# Reading a nanobody's interface with PA3033, swap by swap

The starting design is a 119-residue nanobody that sits across a helix, a loop and a short strand of its target, the glutaredoxin-like domain-containing protein PA3033 from Actinomycetota. Every structure and binding outcome here is computed rather than measured.

Target sequence, possibly one domain of the protein: MLRRRPRPSSVVLLTRAGCTLCAAAEPVVARAAADAGVPLEVRDVDADPADRARWTDKVPVVLLDGVEHAYWQVDERVLRRALRV

Starting nanobody: QVQLQESGGGLVQSGGSLRLSCAASRNVSSIYLMGWYRQAPGNQRELVASIFDNGYIYYVDSVKGRFTISRDIAENTVYLQMNSLNPEDTAVYYCKGVIIIGGKPIPYWGKGTQVTVSS

Predicted complex (target, then binder):
């Protein structure tokens, strides 16, 4: 039985100021989101206590439609496949 | 339908500047993403700069500090100010706009404008 996953309609990148891994991930995520035409939000993990409590040890985190896709290092090829680019 | 029209391309000497404009048709009510791509002969079209509806801006590394993307939301127009041009910037530049229709992102492309940078 074949399943179809809907294309993600949003991308959130959770980051922290001064985070080297976050700086490396940002251009990868932004490029993929732009090519896919999918809205992107770059969000400071420390700006919301709930985000900080959940994600502080995992930044950078990529969320597709609110669901964790990747953290720490983001493989552009895998992300582009998930975005159907 | 939605149409995008680029202007501002041309021939310029190395070190010079050009400003590209891309106007969307007057009937477009919202655009989620606007951006510039470029394609040199024999290469794939590459993303140069984009601006998301929330104001987030992306630049490819090769143009950071030299190019500036901006928009006029009321006029549905995006601009690309290109400074310190070098021959590697020679390409056809395409405007892209993305509109959400029926919950789906639908891309629209301009016809392209040639930018030629002489050494």
């Amino acid at each position: 039985m074949l399943r179809r996953r809907p294309r993600p309609s949003s991308v959130v990148l959770l980051t922290r100021a001064g985070c080297t891994l976050c700086a490396a991930a940002e251009p990868v995520v932004a490029r993929a989101a732009a090519d896919a035409g999918v809205p992107l939000e770059v969000r400071d993990v420390d700006a919301d206590p709930a985000d900080r409590a959940r994600w502080t040890d995992k930044v950078p985190v990529v969320l597709l439609d609110g669901v964790e896709h990747a953290y720490w290092q983001v493989d552009e090829r895998v992300l582009r496949r998930a975005l159907r680019v | 339908q939605v149409q995008l029209q680029e202007s501002g391309g041309g021939l310029v000497q190395s070190g010079g500047s050009l400003r590209l404009s891309c106007a969307a048709s007057r009937n477009v009510s919202s655009i989620y993403l606007m951006g510039w791509y470029r394609q040199a002969p024999g290469n794939q079209r590459e993303l140069v700069a984009s601006i998301f509806d929330n104001g987030y801006i992306y630049y490819v590394d090769s143009v950071k500090g030299r190019f500036t993307i901006s928009r006029d939301i009321a006029e549905n127009t995006v601009y690309l100010q290109m400074n310190s041009l070098n021959p590697e910037d020679t390409a056809v530049y395409y405007c892209k706009g993305v509109i959400i229709i029926g919950g789906k992102p639908i891309p629209y492309w301009g016809k392209g404008t040639q930018v030629t940078v002489s050494s």

Numbering runs sequentially along each chain, not by an antibody scheme, and all swaps are in the binder.

In the binder's CDR2, Phe52 lies against target Ala33, Ala34 and Leu40, while Asn54 hydrogen-bonds to that leucine's backbone. Binder Tyr56 spans helix and strand, and Tyr58 rests on the helix. From CDR1, Tyr32 and Leu33 reach the target loop, as does Val98 from CDR3. Binder Lys96 bonds to the backbone at the helix's end, and framework residues Tyr37 and Leu47 meet target Asp35 and Arg31, respectively.

## Asn54→Arg, Tyr56→Ser and Lys96→Gln

Do Asn54→Arg, Tyr56→Ser and Lys96→Gln raise, lower or preserve binding? They lower predicted binding sharply, so the starting design remains the current lead.

The original residues hydrogen-bond to target Glu26 and to the backbone of target Leu40, Ala34 and Asp35. The variant cannot be placed reliably, leaving its new contacts unknown. Disturbing several polar anchors at once may be the trouble.

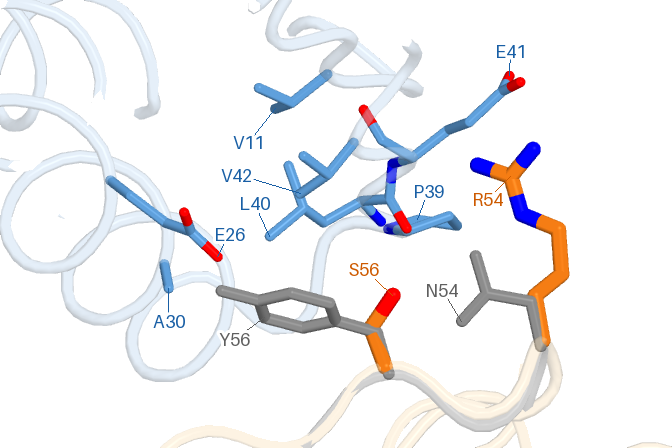
Tyr56→Ser and Asn54→Arg are laid onto the earlier pose near target Glu26, Leu40 and Val42, with old side chains gray, new ones orange and target residues blue. In every panel, a dashed line is a polar contact in that particular model; only those that persist from model to model count as bonds in the text.

## Tyr56→Trp and Lys104→Arg

What affinity change is expected from Tyr56→Trp with Lys104→Arg? An increase, and this variant becomes the current lead.

Tryptophan covers target Glu26, Ala30, Leu40 and Val42 as tyrosine does, but gives up the hydrogen bond to the glutamate. Position 104 in CDR3 has no lasting contact before or after. Elsewhere, binder Met34, Tyr37 and Leu47 gain contacts with target Ala34, while binder Asn54 loses its bond to target Leu40. The larger ring may reseat the nanobody, though neither swap can be credited alone.

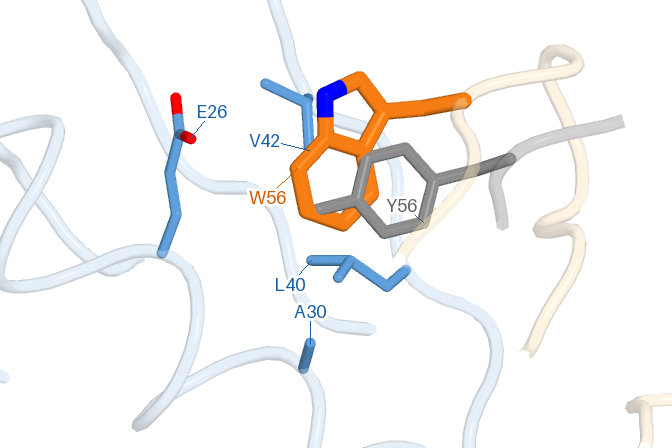
Tyr56→Trp is shown beside target Glu26, Ala30, Leu40 and Val42.

## Phe52→Tyr, Tyr58→Ile and Pro105→Ser

Are Phe52→Tyr, Tyr58→Ile and Pro105→Ser worth making? Probably not: binding is predicted to fall steeply, and the lead stands.

In the lead, Phe52 touches target Ala30, Ala34 and Leu40, binder Tyr58 covers target Pro27 and Ala30, and CDR3's Pro105 meets target Arg7 and Gly37. No dependable arrangement emerges for the variant. Adding a hydroxyl and removing a ring could both spoil the fit to this largely nonpolar surface.

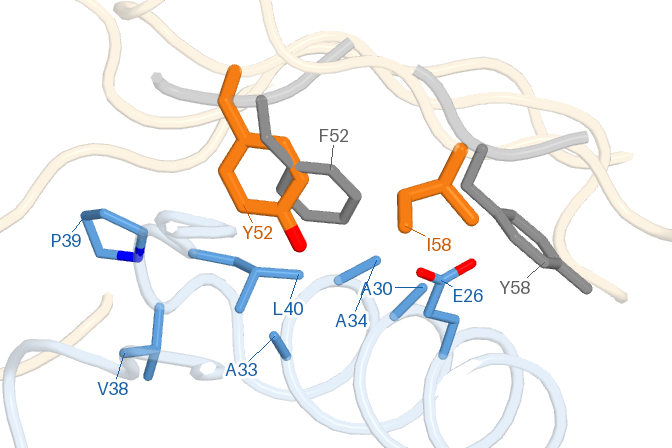
Phe52→Tyr and Tyr58→Ile are overlaid on the earlier pose, near target Ala30, Ala34 and Leu40.

## Phe52→Tyr, Gly103→Met and Pro105→Thr

How does a variant with Phe52→Tyr, Gly103→Met and Pro105→Thr bind compared with the current lead? Far more weakly, by prediction, so it is dropped.

Binder Gly103 only grazes target Ser9, whereas the other two positions have firmer contacts to lose. The new complex is again uncertain. A tyrosine hydroxyl buried without a partner would be costly, but both Tyr52 variants also remove Pro105, which may shape CDR3.

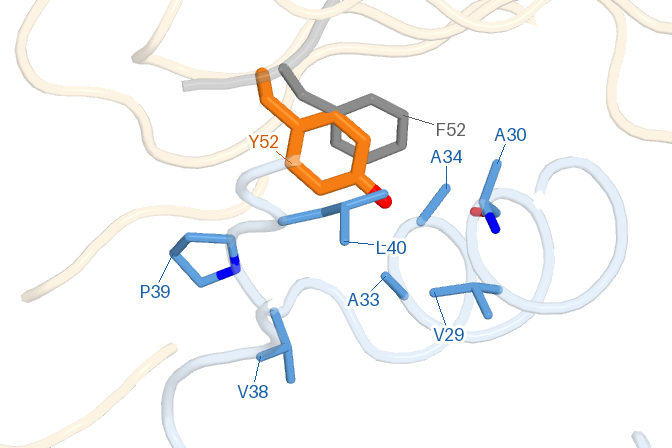
Phe52→Tyr is placed on the earlier pose among target Ala30, Ala33, Ala34 and Leu40.

## Ser29→Asp, Trp56→Tyr and Ile99→Leu

Is the variant with Ser29→Asp, Trp56→Tyr and Ile99→Leu a stronger or weaker binder than the current lead? Stronger, as modelled, and all three swaps carry forward.

Tyr56 keeps the ring's packing and recovers the hydrogen bond to target Glu26. Binder Asn54 shifts its backbone bond from target Val42 back to Leu40. Positions 29 in CDR1 and 99 in CDR3 make no consistent contact in either form. Since both directions of the swap at 56 accompany gains, the partner swaps may matter, and neither ring is clearly superior.

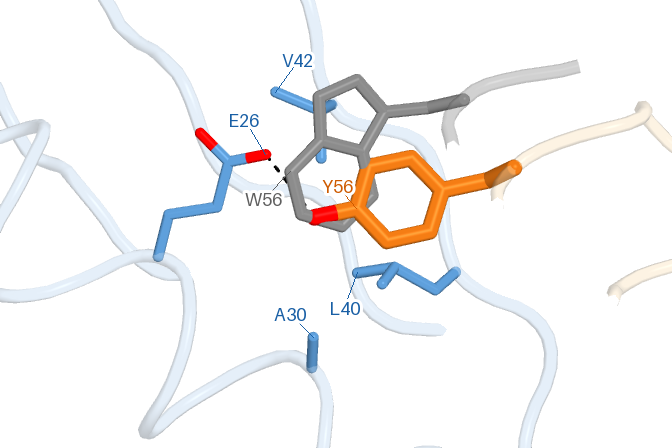
Trp56→Tyr appears with target Glu26, Ala30, Leu40 and Val42.

## Tyr32→Ile, Tyr58→Lys and Val98→Thr

Is the binder improved by Tyr32→Ile, Tyr58→Lys and Val98→Thr? It appears not: computed binding worsens greatly, and the lead is unchanged.

The replaced residues meet target Pro39 and Leu40, the helix, and target Gly37, respectively. The variant has no trustworthy placement. Lysine would bring positive charge near target Arg31, and threonine would make a nonpolar contact more polar, but the individual costs cannot be separated.

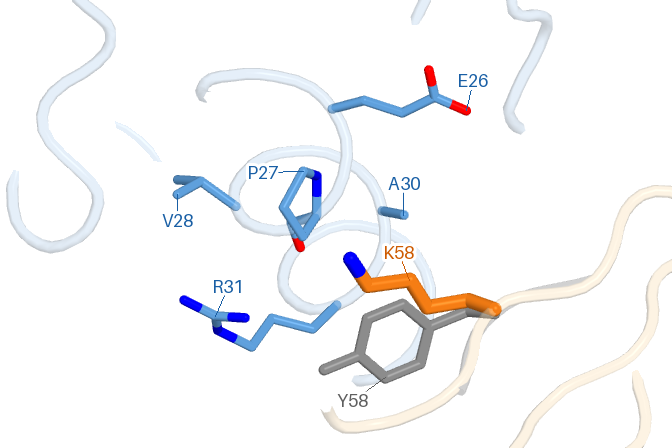
Tyr58→Lys is superimposed on the earlier pose beside target Pro27, Ala30 and Arg31.

## Tyr32→Met and Leu33→Ile

Do Tyr32→Met and Leu33→Ile raise, lower or preserve binding? They are predicted to raise it, and both join the current lead.

Met32 retains contact with target Pro39 but lacks tyrosine's bond to the target Leu40 backbone. Binder residue 33 moves from target Ala34 to Gly37 and Val38, suggesting that isoleucine's branching suits the loop. A close approach between two positive charges, binder Arg104 and target Arg7, also disappears, which may help.

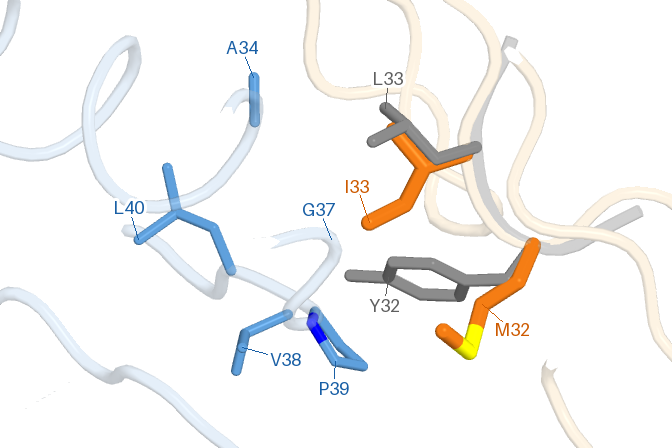
Leu33→Ile and Tyr32→Met are shown with target Ala34, Gly37, Val38 and Pro39.

## Asn54→Ser and Tyr56→Ala

What affinity change is expected from Asn54→Ser with Tyr56→Ala? None to speak of, so the lead keeps its asparagine and tyrosine.

Ser54 preserves the backbone bond to target Leu40 and also touches target Glu41. Binder Ala56 retains only the contact with target Leu40, while binder Phe52 picks up target Ala30. These gains may offset the missing ring. At least alongside serine, neither that ring nor its bond to target Glu26 seems essential.

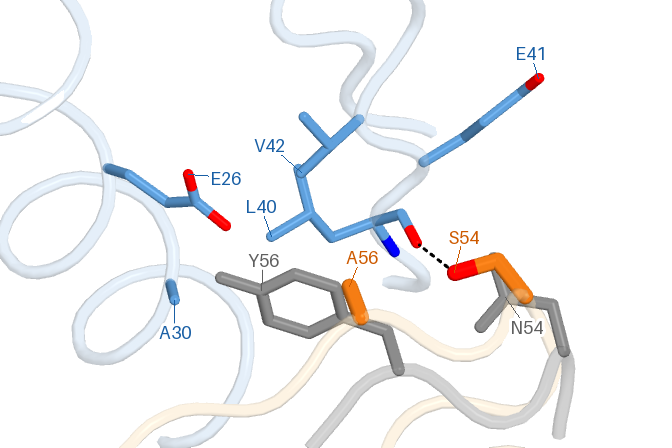
Tyr56→Ala and Asn54→Ser are drawn near target Glu26, Ala30, Leu40 and Glu41.

## Ile33→Pro, Phe52→Ile and Lys96→His

Would Ile33→Pro, Phe52→Ile and Lys96→His be worthwhile? Probably not: a large loss of binding is predicted, and none is kept.

The lead uses these positions to cover the target loop, bridge helix and strand, and bond to the backbone of target Asp35. How the variant would sit is unresolved. Proline could distort CDR1, isoleucine lacks a flat face, and histidine has less reach than lysine, so any of them might contribute.

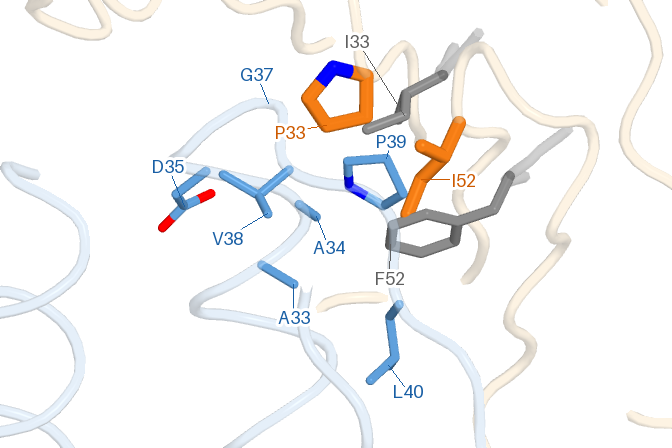
Phe52→Ile and Ile33→Pro appear beside target Ala33, Ala34, Gly37, Val38 and Leu40.

## Ile106→Pro

How does the Ile106→Pro variant bind compared with the current lead? More tightly, by prediction, and it takes over as lead.

Neither residue at 106 holds a contact with the target. Yet binder Ile33 and Ile100 now reach target Pro39, and the backbone of binder Arg104 bonds to target Arg7. This single swap earns the credit, plausibly because proline restricts CDR3 to a shape that presents its neighbours better.

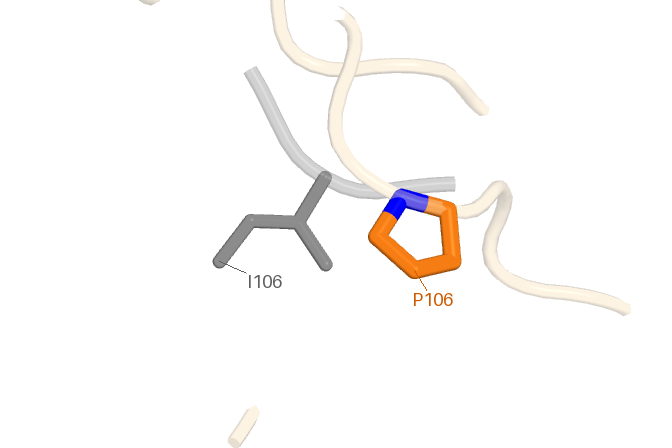
Ile106→Pro is shown with the old binder laid onto the new pose and no target residue near enough to draw.

## Val98→Leu

Does Val98→Leu make a stronger or weaker binder than the current lead? A much weaker one, as computed, so valine stays.

Both side chains touch target Gly37, but with leucine, binder Ile100 loses target Pro39. Glycine has no side chain, so position 98 presses directly on target backbone. A longer residue may prop CDR3 away, although the contact change is modest for so large a fall.

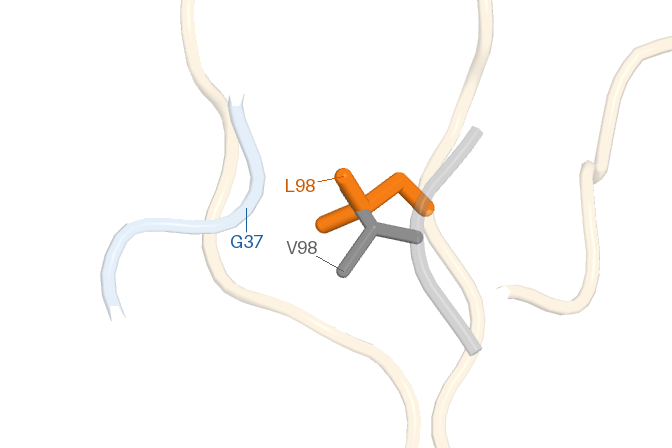
Val98→Leu is shown against target Gly37.

## Tyr56→Ile and Val98→Ile

Do Tyr56→Ile and Val98→Ile improve the binder? It appears not: predicted binding is far worse, and both are discarded.

Ile56 keeps target Leu40 and adds Glu41, but leaves target Glu26, Ala30 and Val42. Binder Ile98 still meets target Gly37. Because the Ala56 variant tolerates similar losses, missing ring contacts are an incomplete explanation. Branching at 56 may fit poorly, or extra bulk at 98 may hurt, as the leucine result suggests.

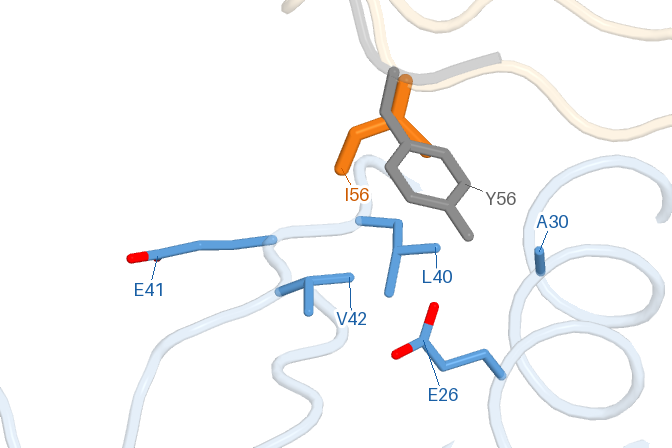
Tyr56→Ile is drawn with target Glu26, Ala30, Leu40, Glu41 and Val42.

## Ile33→Lys, Asn54→Gln and Tyr58→Gln

Is binding raised, lowered or preserved by Ile33→Lys, Asn54→Gln and Tyr58→Gln? It is predicted to drop heavily, and the lead holds.

The variant yields no reliable complex. Lysine would put a charge where isoleucine covers target Gly37, Val38 and Pro39. Glutamine at 54 might overshoot the target Leu40 backbone, and at 58 it removes the ring lying along the helix.

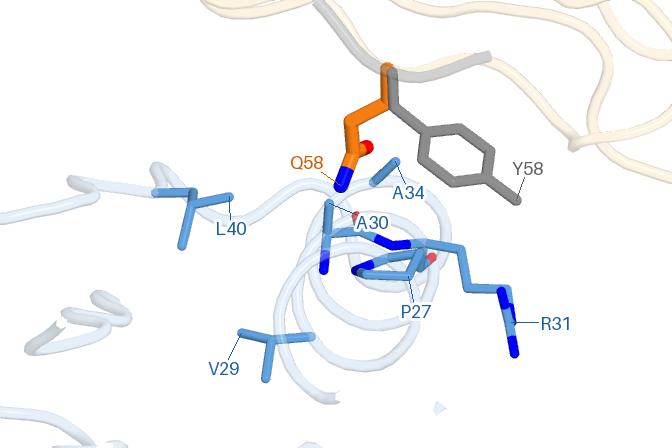
Tyr58→Gln is laid onto the earlier pose near target Pro27, Ala30 and Arg31.

## Tyr56→Leu and Tyr58→His

What is the expected affinity change for Tyr56→Leu with Tyr58→His? A large decrease, so both tyrosines remain.

Leu56 holds target Leu40 and Val42 but releases the helix, and binder His58 no longer reaches target Arg31. Binder Ile33 and Ile100 both lose target Pro39, and new contacts from binder Met32 and Arg104 apparently fail to compensate. Given the tolerated Ala56 variant, the smaller ring at 58 is a reasonable suspect, though it is not tested alone.

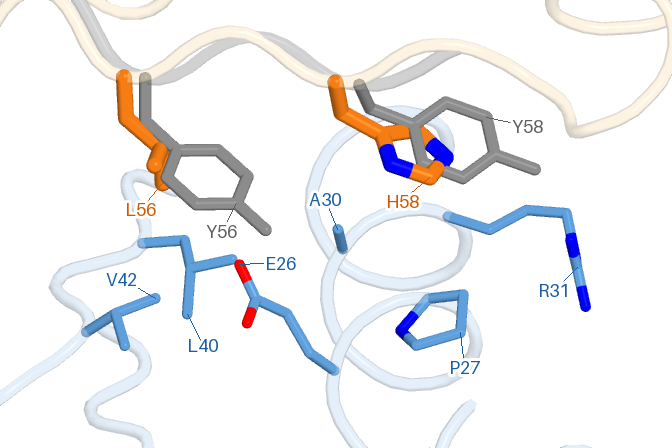
Tyr56→Leu and Tyr58→His appear with target Glu26, Pro27, Arg31, Leu40 and Val42.

## Phe52→Leu

Is Phe52→Leu worth it? Probably not: binding is predicted to fall a long way, and phenylalanine is retained.

The ring touches target Ala33, Ala34, Pro39 and Leu40, linking helix, loop and strand. With leucine, the nanobody finds no convincing seat. Hydrophobicity alone therefore seems insufficient at a spot that probably needs a broad, flat side chain.

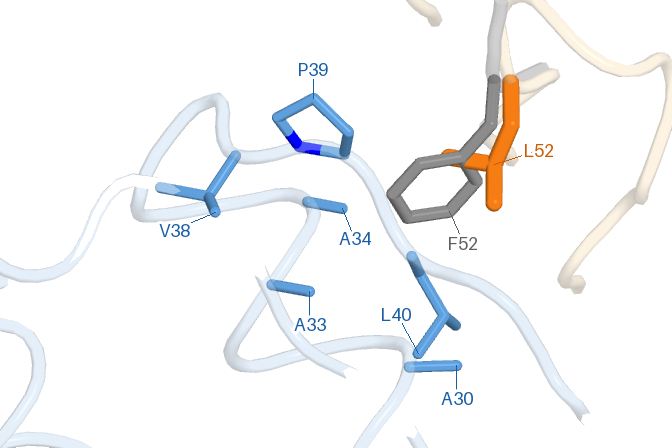
Phe52→Leu is overlaid on the earlier pose among target Ala33, Ala34, Pro39 and Leu40.

## Val98→Leu and Ile100→Glu

How does the variant with Val98→Leu and Ile100→Glu compare with the current lead? It is modelled to bind more weakly and is set aside.

Leu98 still touches target Gly37, but glutamate abandons isoleucine's contact with target Pro39. Binder Lys96 loses its bond to target Ala34, and binder Arg104 its bonds to target Arg7 and Pro8, suggesting a loosened CDR3. The fall is milder than with Val98→Leu alone, which the contacts do not explain, so glutamate cannot be assumed harmful.

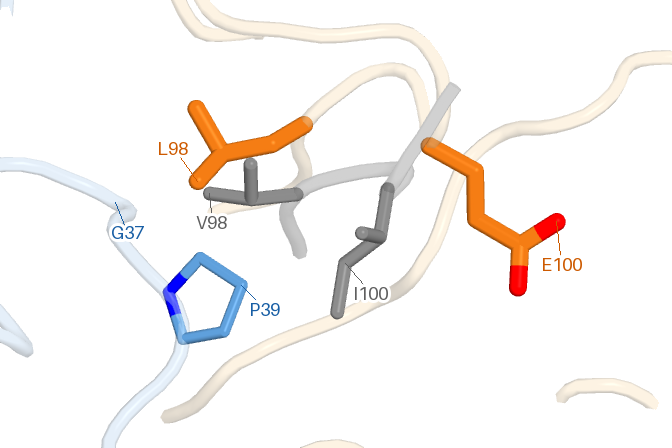
Val98→Leu and Ile100→Glu are shown beside target Gly37 and Pro39.

## What this target wants from a binder

The best design overall is the lead established by Ile106→Pro, predicted to bind far better than the start, with a confidently modelled interface. It also carries Ser29→Asp, Tyr32→Met, Leu33→Ile, Ile99→Leu and Lys104→Arg.

Final nanobody: QVQLQESGGGLVQSGGSLRLSCAASRNVDSIMIMGWYRQAPGNQRELVASIFDNGYIYYVDSVKGRFTISRDIAENTVYLQMNSLNPEDTAVYYCKGVLIIGGRPPPYWGKGTQVTVSS

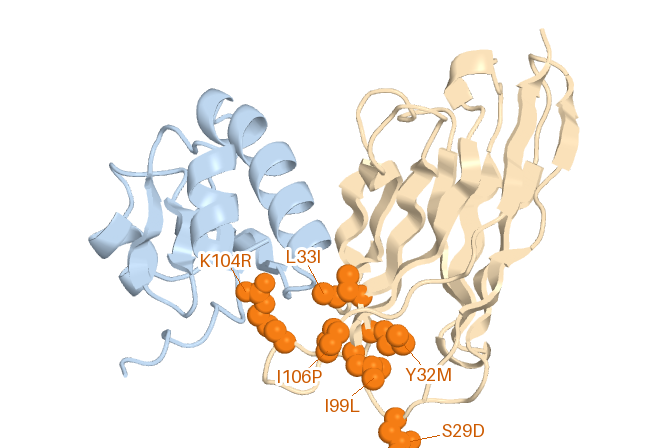
The whole final complex shows the target in pale blue, the binder in pale orange and side chains that differ from the start as orange spheres.

The predictions favor nonpolar cover over the target's helix, loop and strand, edged with hydrogen bonds. Binder Phe52 has the clearest claim to needing its ring. Every variant replacing Tyr58 also fares badly, though always alongside other swaps. Positions 54 and 56 allow more freedom: a short hydrogen-bonding residue suits 54, while 56 accepts tyrosine, tryptophan or, with Ser54, alanine.

Against target Gly37 to Pro39, the favored design uses binder Ile33, Ile100 and a compact Val98, with Pro106 probably shaping CDR3. Its polar anchors include binder Tyr37 and Lys96 at the helix's end, and Arg104, which bonds to target Arg7 and the backbone of target Pro8 and Leu83.

The predictions argue against enlarging binder position 98 or trading Phe52 for an aliphatic residue. More tentatively, they discourage a hydroxyl at 52, charge at 33 or 58, and shorter replacements for Lys96.